# Mutations in a minibinder against RuvA

The target was the Holliday junction branch migration complex subunit RuvA from Paenibacillaceae.

Target sequence: MIDYVKGRVVHLDTEYIVVDVRDIGYQVYTPNPYQFAKHDEAITVYTHHHVREDATLLFGFATREEQRMFRTLLDVSGIGPRVALGILAGGKPDAVAAAIRQENISFLTKLPGIGKKTAQRMILDLKDKLEAVSGGFSITADGVAFDTPQPAFEVAGEGGIAWREAREGLSALGYTSAELDRAWQGMKDKVTPDETVDALMKRALGQLFKG

Starting binder: SAARRRRRVRLFSRAMKVLREMFEKVEVTPETIALMRAQKDRMIAFYKREDVPLTPDDLAFVARVERIVRANQ

Predicted structure:
């Protein structure tokens, strides 16, 4: 299967780009075709090869993280390729993963094509697959872990870097990701942007002690 | 790696400090005693696994939990 293509972008459409790879034009559906405007040099586009009865389609992304999230989103009942592209047009992979882990319905429903029921399905189907990873997005599937390097810079999800660190420490105390996400939902509207890791831990422990 | 180990230890120790402070203020009940025992045992196991010695504050917490458990048996 085609994992990536590398070439110059020779055509832009509203839904796809055409990448010229040694005189072969690959039509690649992508979340934001116009982000490739004004690229004179060869680029690498990470692809998903999607086979249907009546077509073979190539979906493509600027990063490996987008490619992985696209494939992960396709696992959700009711999410096809068009909806998955819309999700990635509306949010970065780390933000989508964080919203799923945090059960953030408000964020998910603002994404194109995502209603409340689809957002709940995303959380139900994907939350366990997206747990147990610190410092970045990774997919854990039934005893198989992807060795994803931590990014060179920290990427904030909902709650920011402080909550990510607080959550990691509380997870080490033995709280499950489900418990921590419920604690976050109970406290997120009361949190200020400047709260320390220790303050967030204290708020979360207060929520956890109630349940 | 050594960097990931240092980060795990730092974040665990930070969470334990917060938890100890909250235990200072919580009512002593069978439920909170069970939680204190579980967290004491988990802390000892974590630091043994990471090959990190207990601090004086950690030892004081262990002693406090053991006193509370004994007094309520």
């Amino acid at each position: 299967m085609i994992d990536y293509v590398k070439g110059r972008v020779v055509h832009l459409d509203t839904e796809y780009i055409v990448v010229d790879v040694r005189d072969i034009g690959y039509q690649v559906y992508t979340p934001n075709p116009y982000q490739f405007a004004k690229h004179d040099e060869a680029i690498t586009v990470y692809t998903h090869h999607h086979v249907r009865e009546d077509a073979t389609l190539l979906f493509g992304f600027a990063t490996r993280e987008e490619q992985r999230m696209f494939r992960t989103l396709l696992d959700v009942s009711g999410i096809g390729p068009r909806v998955a592209l819309g999700i990635l047009a509306g949010g970065k992979p780390d933000a989508v993963a964080a919203a799923i882990r945090q059960e953030n319905i408000s964020f998910l429903t603002k994404l194109p094509g995502i209603g409340k029921k689809t957002a709940q399905r995303m959380i139900l189907d994907l939350k366990d697959k997206l747990e147990a990873v610190s410092g970045g997005f990774s997919i854990t599937a039934d005893g198989v872990a992807f060795d994803t390097p931590q990014p060179a810079f920290e990427v904030a999800g909902e709650g920011g870097i402080a909550w990510r660190e607080a959550r990691e420490g509380l997870s080490a105390l033995g709280y499950t990701s489900a418990e921590l996400d419920r604690a976050w939902q109970g406290m997120k509207d009361k949190v200020t942007p400047d709260e320390t890791v220790d303050a967030l831990m204290k708020r979360a422990l207060g929520q956890l002690f109630k349940g | 790696s050594a960097a990931r180990r240092r980060r795990r230890v730092r974040l665990f120790s930070r969470a334990m400090k917060v938890l100890r402070e909250m235990f200072e203020k919580v009512e002593v009940t069978p439920e909170t005693i069970a939680l204190m025992r579980a967290q004491k045992d988990r802390m000892i196991a974590f630091y043994k696994r990471e090959d990190v010695p207990l601090t004086p504050d950690d030892l004081a917490f262990v002693a406090r939990v053991e006193r509370i458990v004994r007094a309520n048996q």

All structures were modeled, and every effect on binding is a prediction rather than a measurement.

## 1. V18T/L35P

Binder Val18 lay against target Asp198, Met201 and Lys202, and binder Leu35 against target Phe209. This candidate was predicted to bind less tightly than the parent sequence. Thr18 exchanged Asp198 for Leu205, while Pro35 kept Phe209. Either a partly buried hydroxyl or a proline disrupting helix 2 could have been responsible.

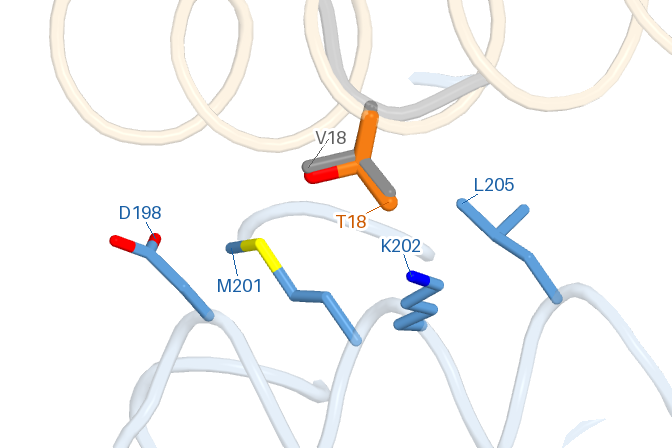
V18T near target Asp198, Met201, Lys202 and Leu205, with the old side chain gray, the new one orange and target residues blue. Throughout, dashed lines are the polar contacts of just the one model drawn; the text counts only contacts that most of the models share.

## 2. L19M/L35I

Binder Leu19 touched target Leu205 and Phe209, the latter shared with binder Leu35. The mutations were expected to leave the complex about as stable. The binder shifted, Met19 met target Leu173, Tyr175 and Leu205, and Ile35 retained Phe209. One hydrophobic arrangement apparently substituted for another.

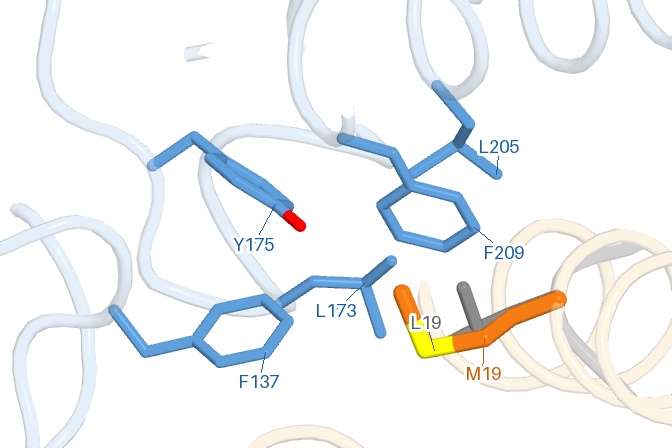
L19M with target Leu173, Tyr175, Leu205 and Phe209.

## 3. F12L/M22Q

Binder Phe12 covered target Ala172 and Leu173, while binder Met22 spanned target Lys202, Leu205 and Phe209. Predicted binding worsened. Leu12 preserved its contacts, but Gln22 kept only Lys202, suggesting that a polar amide suited this hydrophobic patch poorly.

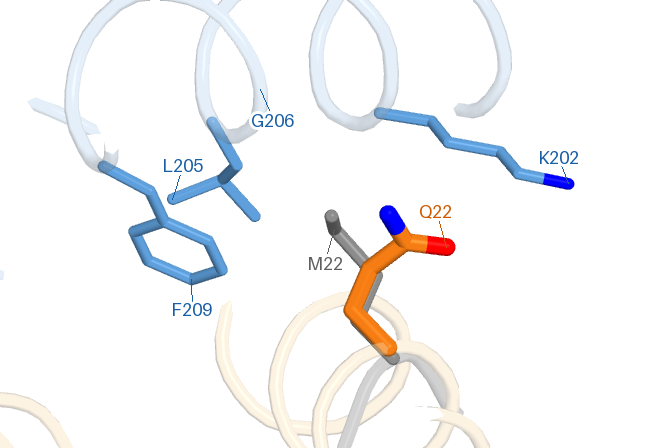
M22Q with target Lys202, Leu205, Gly206 and Phe209.

## 4. F12M/K17R

Binder Phe12 rested on target Ala172 and Leu173; binder Lys17 had no stable partner. For this candidate, computed binding was higher, and it became the parent sequence. Met12 kept both contacts, and Arg17 formed a salt bridge with target Asp198. Binder Arg42 and Arg49 gained hydrogen bonds to the target backbone at Gly174 and Ala172, respectively, while binder Gln39 lost its bond to Leu173. The added polar contacts may explain the gain, though neither mutation was tested alone.

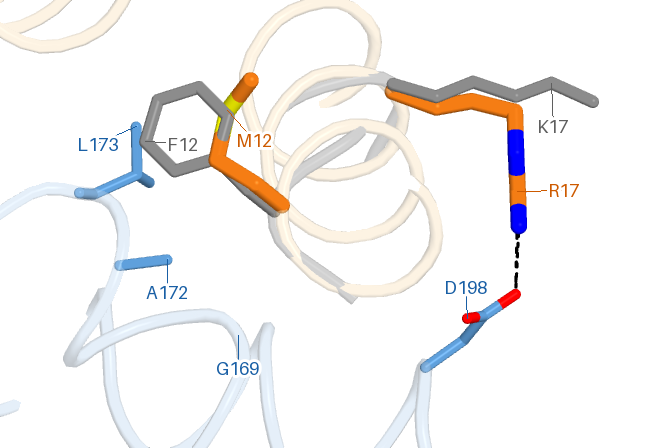
F12M and K17R with target Gly169, Ala172, Leu173 and Asp198.

## 5. R4D/R14T

Binder Arg4 grazed target Gln102, whereas binder Arg14 lay along target Val197, Asp198 and Met201 and paired with the aspartate's charge. The variant was predicted to bind less tightly than the parent sequence. Asp4 only brushed target Ala145, and Thr14 retained just Met201. Losing arginine's reach and salt bridge at position 14 was the likelier cause.

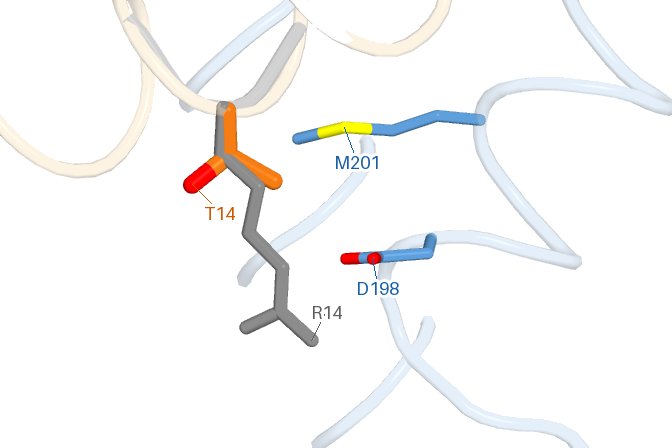
R14T with target Asp198 and Met201.

## 6. R7H/F23W

Binder Arg7 formed salt bridges with target Glu165 and Glu168, and binder Phe23 contacted target Phe209. The mutations were expected to weaken the complex greatly. Trp23 still met Phe209, but His7, shorter and mostly uncharged, scarcely reached the glutamates. Binder Arg42 and Arg49 also lost hydrogen bonds to target Leu173 and Ala172. Lost charge pairing plausibly contributed.

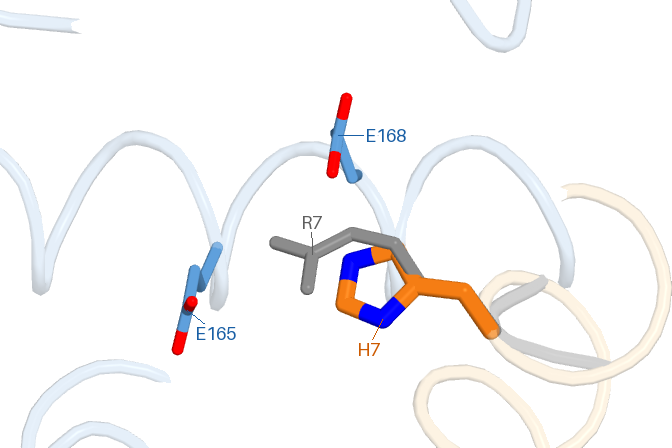
R7H with target Glu165 and Glu168.

## 7. R4K/A15F

Binder Arg4 lightly touched target Gln102, and binder Ala15 sat against target Met201. Modeled binding worsened sharply. Lys4 had no lasting contact. Phe15 reached target Leu170, Leu173 and Met201, but binder Arg7, Arg14 and Met16 lost contacts with Glu165, Asp198 and Leu173, respectively. The ring probably wedged helix 1 away from its other partners.

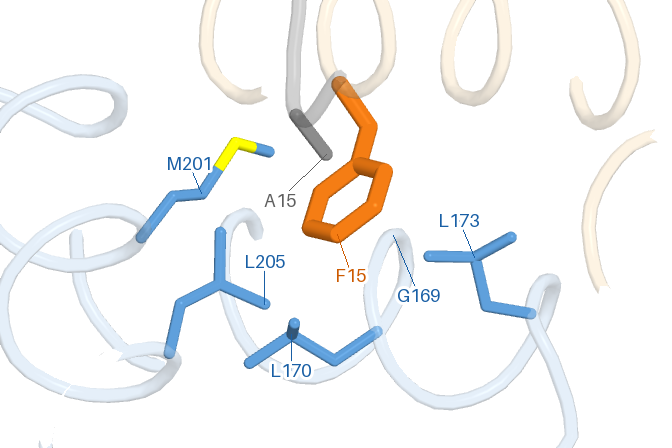
A15F with target Gly169, Leu170, Leu173, Met201 and Leu205.

## 8. E21R/A63E

Neither binder Glu21 nor Ala63, in helix 3, had a steady target contact. For this candidate, predicted binding was higher, and both mutations were carried forward. The new residues also lacked stable partners, although binder Gln39 gained contact with target Phe209. The contacts did not clearly explain the improvement; removing a negative charge on the helix facing target Asp198 may have helped.

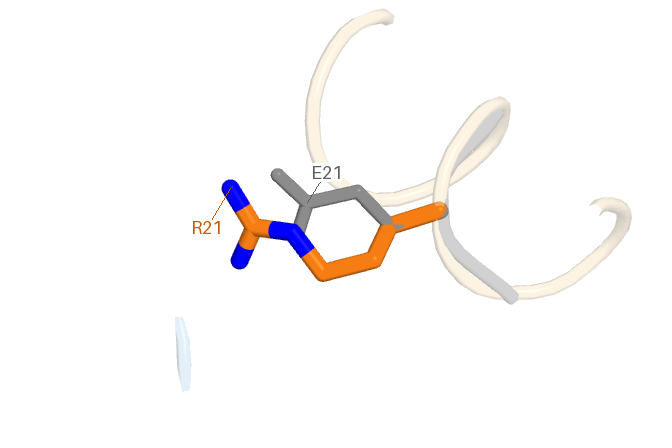
E21R, with no target residue close enough to be drawn.

## 9. A15N/R42M

Binder Ala15 touched target Met201. Binder Arg42 hydrogen-bonded to the backbone of target Leu173 and Gly174 and lay against Leu173 and Tyr175. The variant was predicted to bind far less tightly than the parent sequence. No reliable pose emerged. Methionine cannot donate those hydrogen bonds, and asparagine adds polar bulk at a close-fitting site, so either could have been at fault.

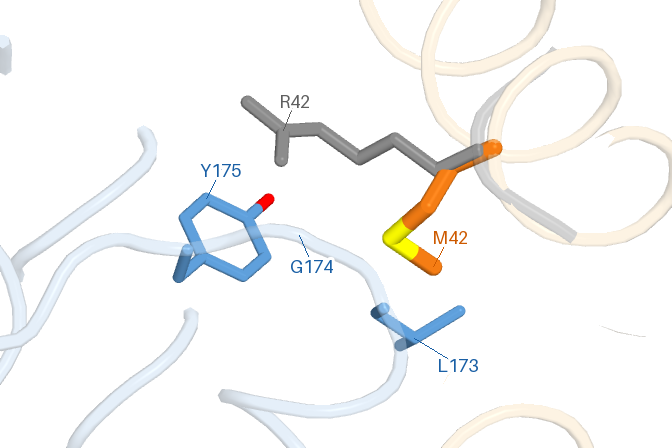
R42M overlaid on the parent pose, with target Leu173, Gly174 and Tyr175.

## 10. R7S/R42F

Binder Arg7 paired with target Glu165 and Glu168, though near the like-charged Arg164, and binder Arg42 held the target's Leu173–Gly174 backbone. The mutations were expected to weaken the complex severely. The binder could not be placed with confidence, probably because serine lacks arginine's charge and phenylalanine its hydrogen-bond donors.

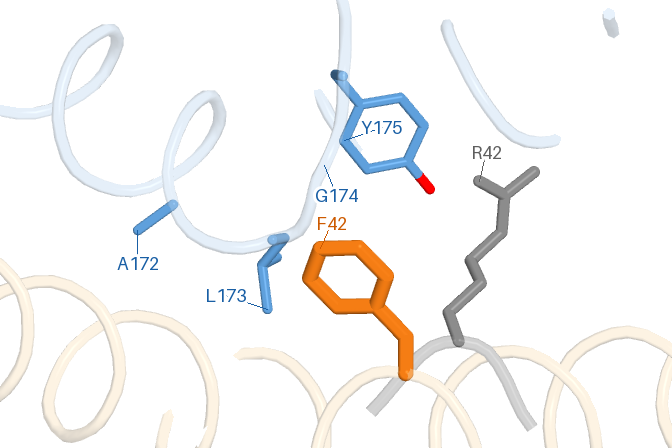
R42F with target Ala172, Leu173, Gly174 and Tyr175.

## 11. L35A/R49E

Binder Leu35 contacted target Phe209, and binder Arg49 hydrogen-bonded to the backbone of target Ala172. Computed binding fell steeply. Ala35 still touched Phe209, but Glu49 found no partner, the pose moved, and binder Arg42 lost its backbone bonds. Glutamate cannot donate to a carbonyl, which, together with the smaller side chain at 35, may have unseated helix 2.

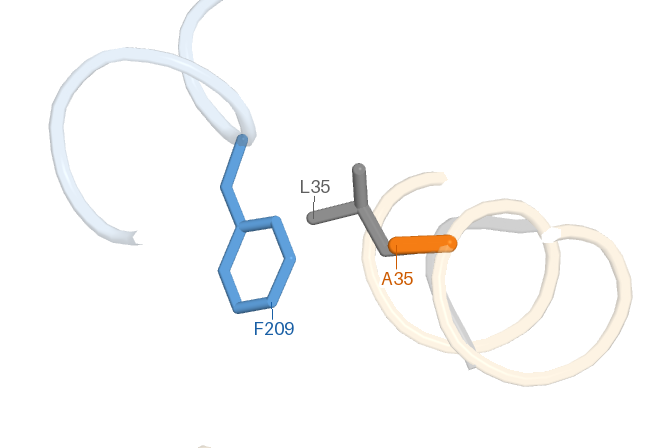
L35A with target Phe209.

## 12. L11A/L19S

Binder Leu11 lay against target Glu165 and Glu168, and binder Leu19 against target Leu205 and Phe209. For this candidate, predicted binding was about steady. Ala11 kept Glu168, and Ser19 only skimmed Leu205. In a shifted pose, binder Ala15 gained target Gly169 and Leu173, and binder Val18 gained Leu205, perhaps offsetting the lost contacts.

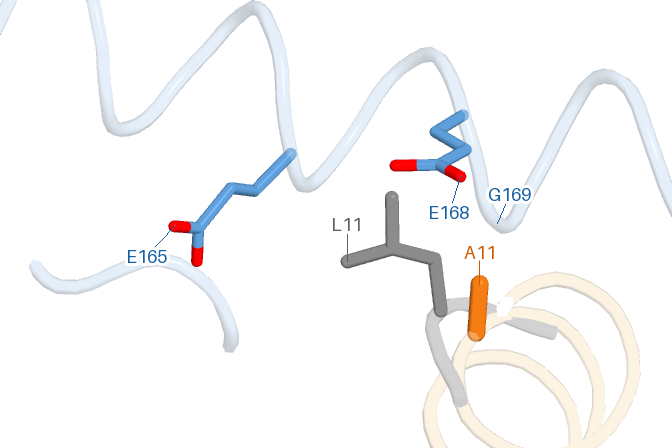
L11A with target Glu165, Glu168 and Gly169.

## 13. V18T/R42K

Binder Val18 touched target Asp198, Met201 and Lys202, while binder Arg42 bonded to the target's Leu173–Gly174 backbone. The variant was predicted to bind much less tightly than the parent sequence. Thr18 again traded Asp198 for Leu205. Lys42 touched Leu173 and Gly174 without hydrogen bonding, and binder Arg49 lost its bond to target Ala172. Positive charge alone seemed unable to replace arginine's branched guanidinium group, although Thr18 may have shared the blame.

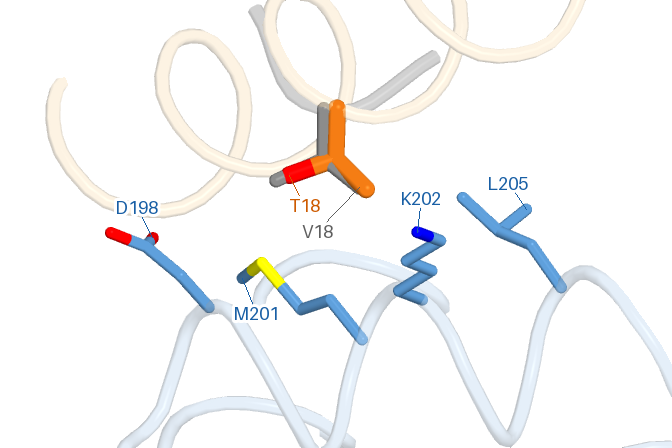
V18T with target Asp198, Met201, Lys202 and Leu205.

## 14. L19V/A38D

Binder Leu19 contacted target Leu205 and Phe209; binder Ala38 had no consistent partner. The mutations were expected to strengthen the complex, and this candidate became the parent sequence. Val19 kept only Leu205, which binder Val18 now also reached, and Asp38 grazed target Tyr175. A smaller residue at 19 may have let helix 1 settle closer, but the mutations' effects were not separated.

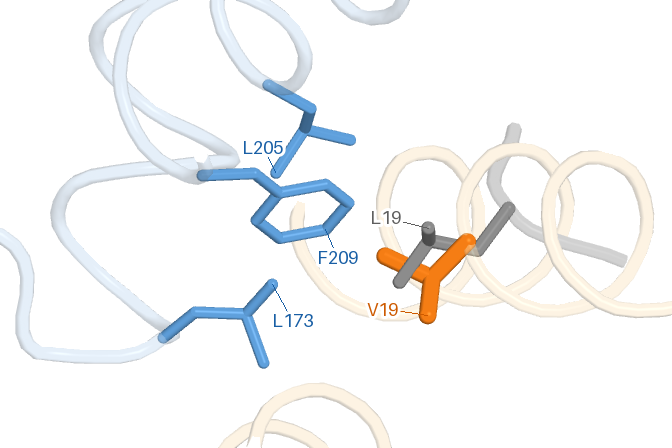
L19V with target Leu173, Leu205 and Phe209.

## 15. M16F/R42Y

Binder Met16 rested on target Leu173, and binder Arg42 engaged target Leu173, Gly174 and Tyr175. Predicted binding worsened drastically. No dependable pose was found. Tyrosine presumably could not reproduce arginine's backbone bonds, and a rigid ring at 16 may have added crowding.

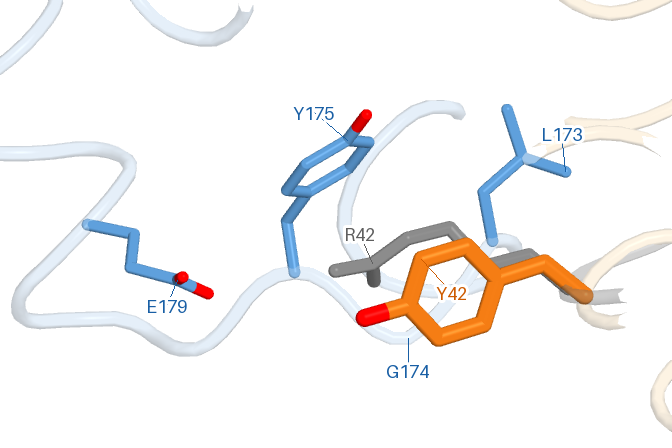
R42Y overlaid on the parent pose, with target Leu173, Gly174, Tyr175 and Glu179.

## 16. L35I/L59R

Binder Leu35 touched target Phe209, while binder Leu59, in helix 3, made no steady target contact. For this candidate, modeled binding was essentially unchanged. The pose shifted, but Ile35 retained Phe209 and Arg59 gained no partner, consistent with a conservative swap combined with a change outside the interface.

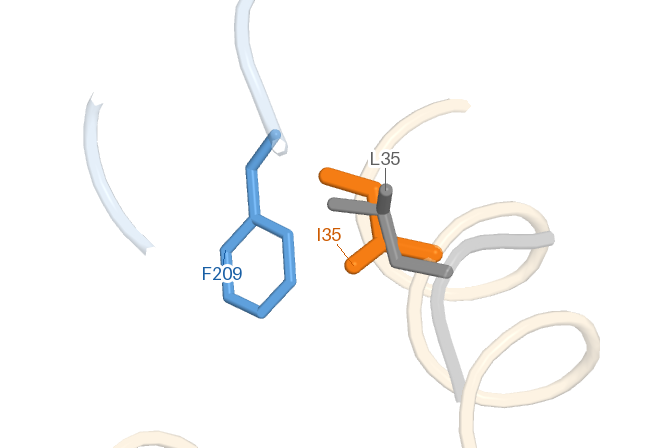
L35I with target Phe209.

## 17. A15W/F46Y

Binder Ala15 contacted target Met201, and binder Phe46 contacted target Ala172. The variant was predicted to bind far less tightly than the parent sequence. Tyr46 kept Ala172, and Trp15 met target Gly169 and Met201. However, binder Arg7, Leu11 and Arg14 lost Glu165, Glu168 and Met201, respectively. As with phenylalanine, bulk at 15 appeared to displace its neighbors.

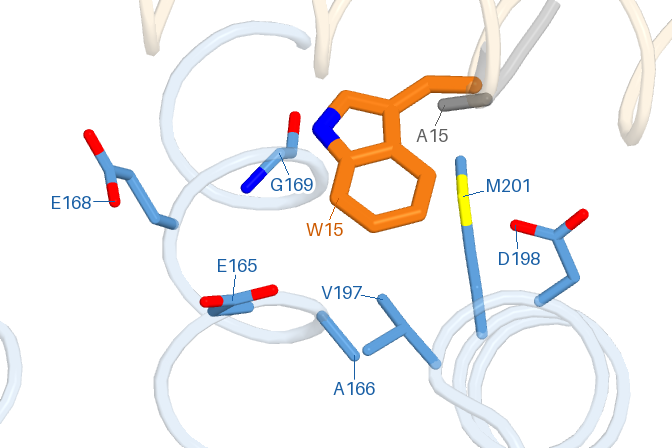
A15W with target Glu165, Glu168, Gly169, Asp198 and Met201.

## 18. A34R/L35I

Binder Ala34 had no stable partner, and binder Leu35 lay against target Phe209. The mutations were expected to leave binding much as it was, and were not retained. Ile35 preserved the contact, while Arg34 merely brushed Phe209, probably too lightly to matter.

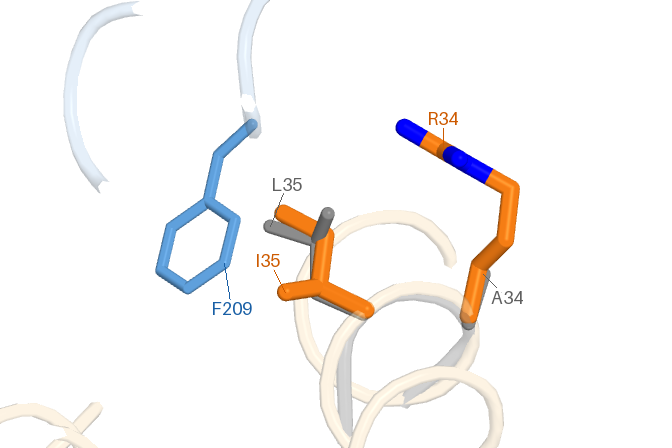
L35I and A34R with target Phe209.

## Final design and target preferences

The best design was candidate 14, carrying F12M/K17R/L19V/E21R/A38D/A63E. It had a confidently modeled interface and was predicted to bind far better than the starting binder.

Final binder: SAARRRRRVRLMSRAMRVVRRMFEKVEVTPETIALMRDQKDRMIAFYKREDVPLTPDDLAFVERVERIVRANQ

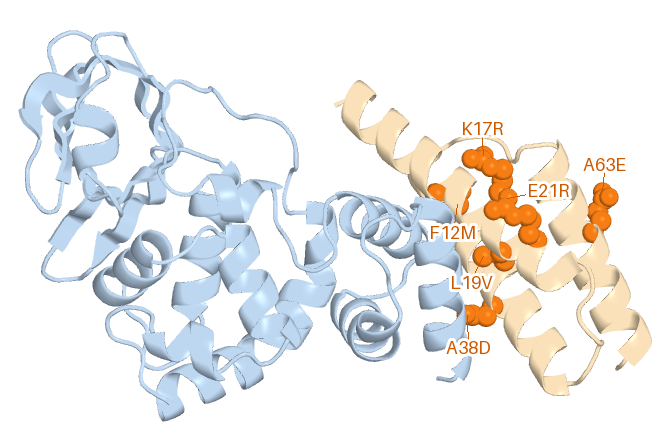
The final complex, with the target pale blue, the binder pale orange and side chains that differ from the start as orange spheres.

Although mutations were always tested in pairs, the predictions favored arginines at the target's polar sites. Binder Arg7 paired with target Glu165 and Glu168, and binder Arg14 and Arg21 with Asp198; the Arg17 salt bridge did not persist. Binder Arg42 bonded to the target backbone at Leu173 and Gly174, and Arg49 at Ala172. Every candidate replacing Arg42, even with lysine, fared far worse.

Between these sites, the predictions favored hydrophobic binder residues: Met12, Met16 and Phe46 over target Ala172 and Leu173, a small Ala15 against Met201, and Val18, Met22, Phe23 and leucine or isoleucine at 35 along the Met201–Phe209 surface. Positions 11 and 19 tolerated smaller side chains. The models argued against enlarging position 15, placing polar residues at 18 or 22, using proline or alanine at 35, and removing the arginines at 7, 14, 42 or 49.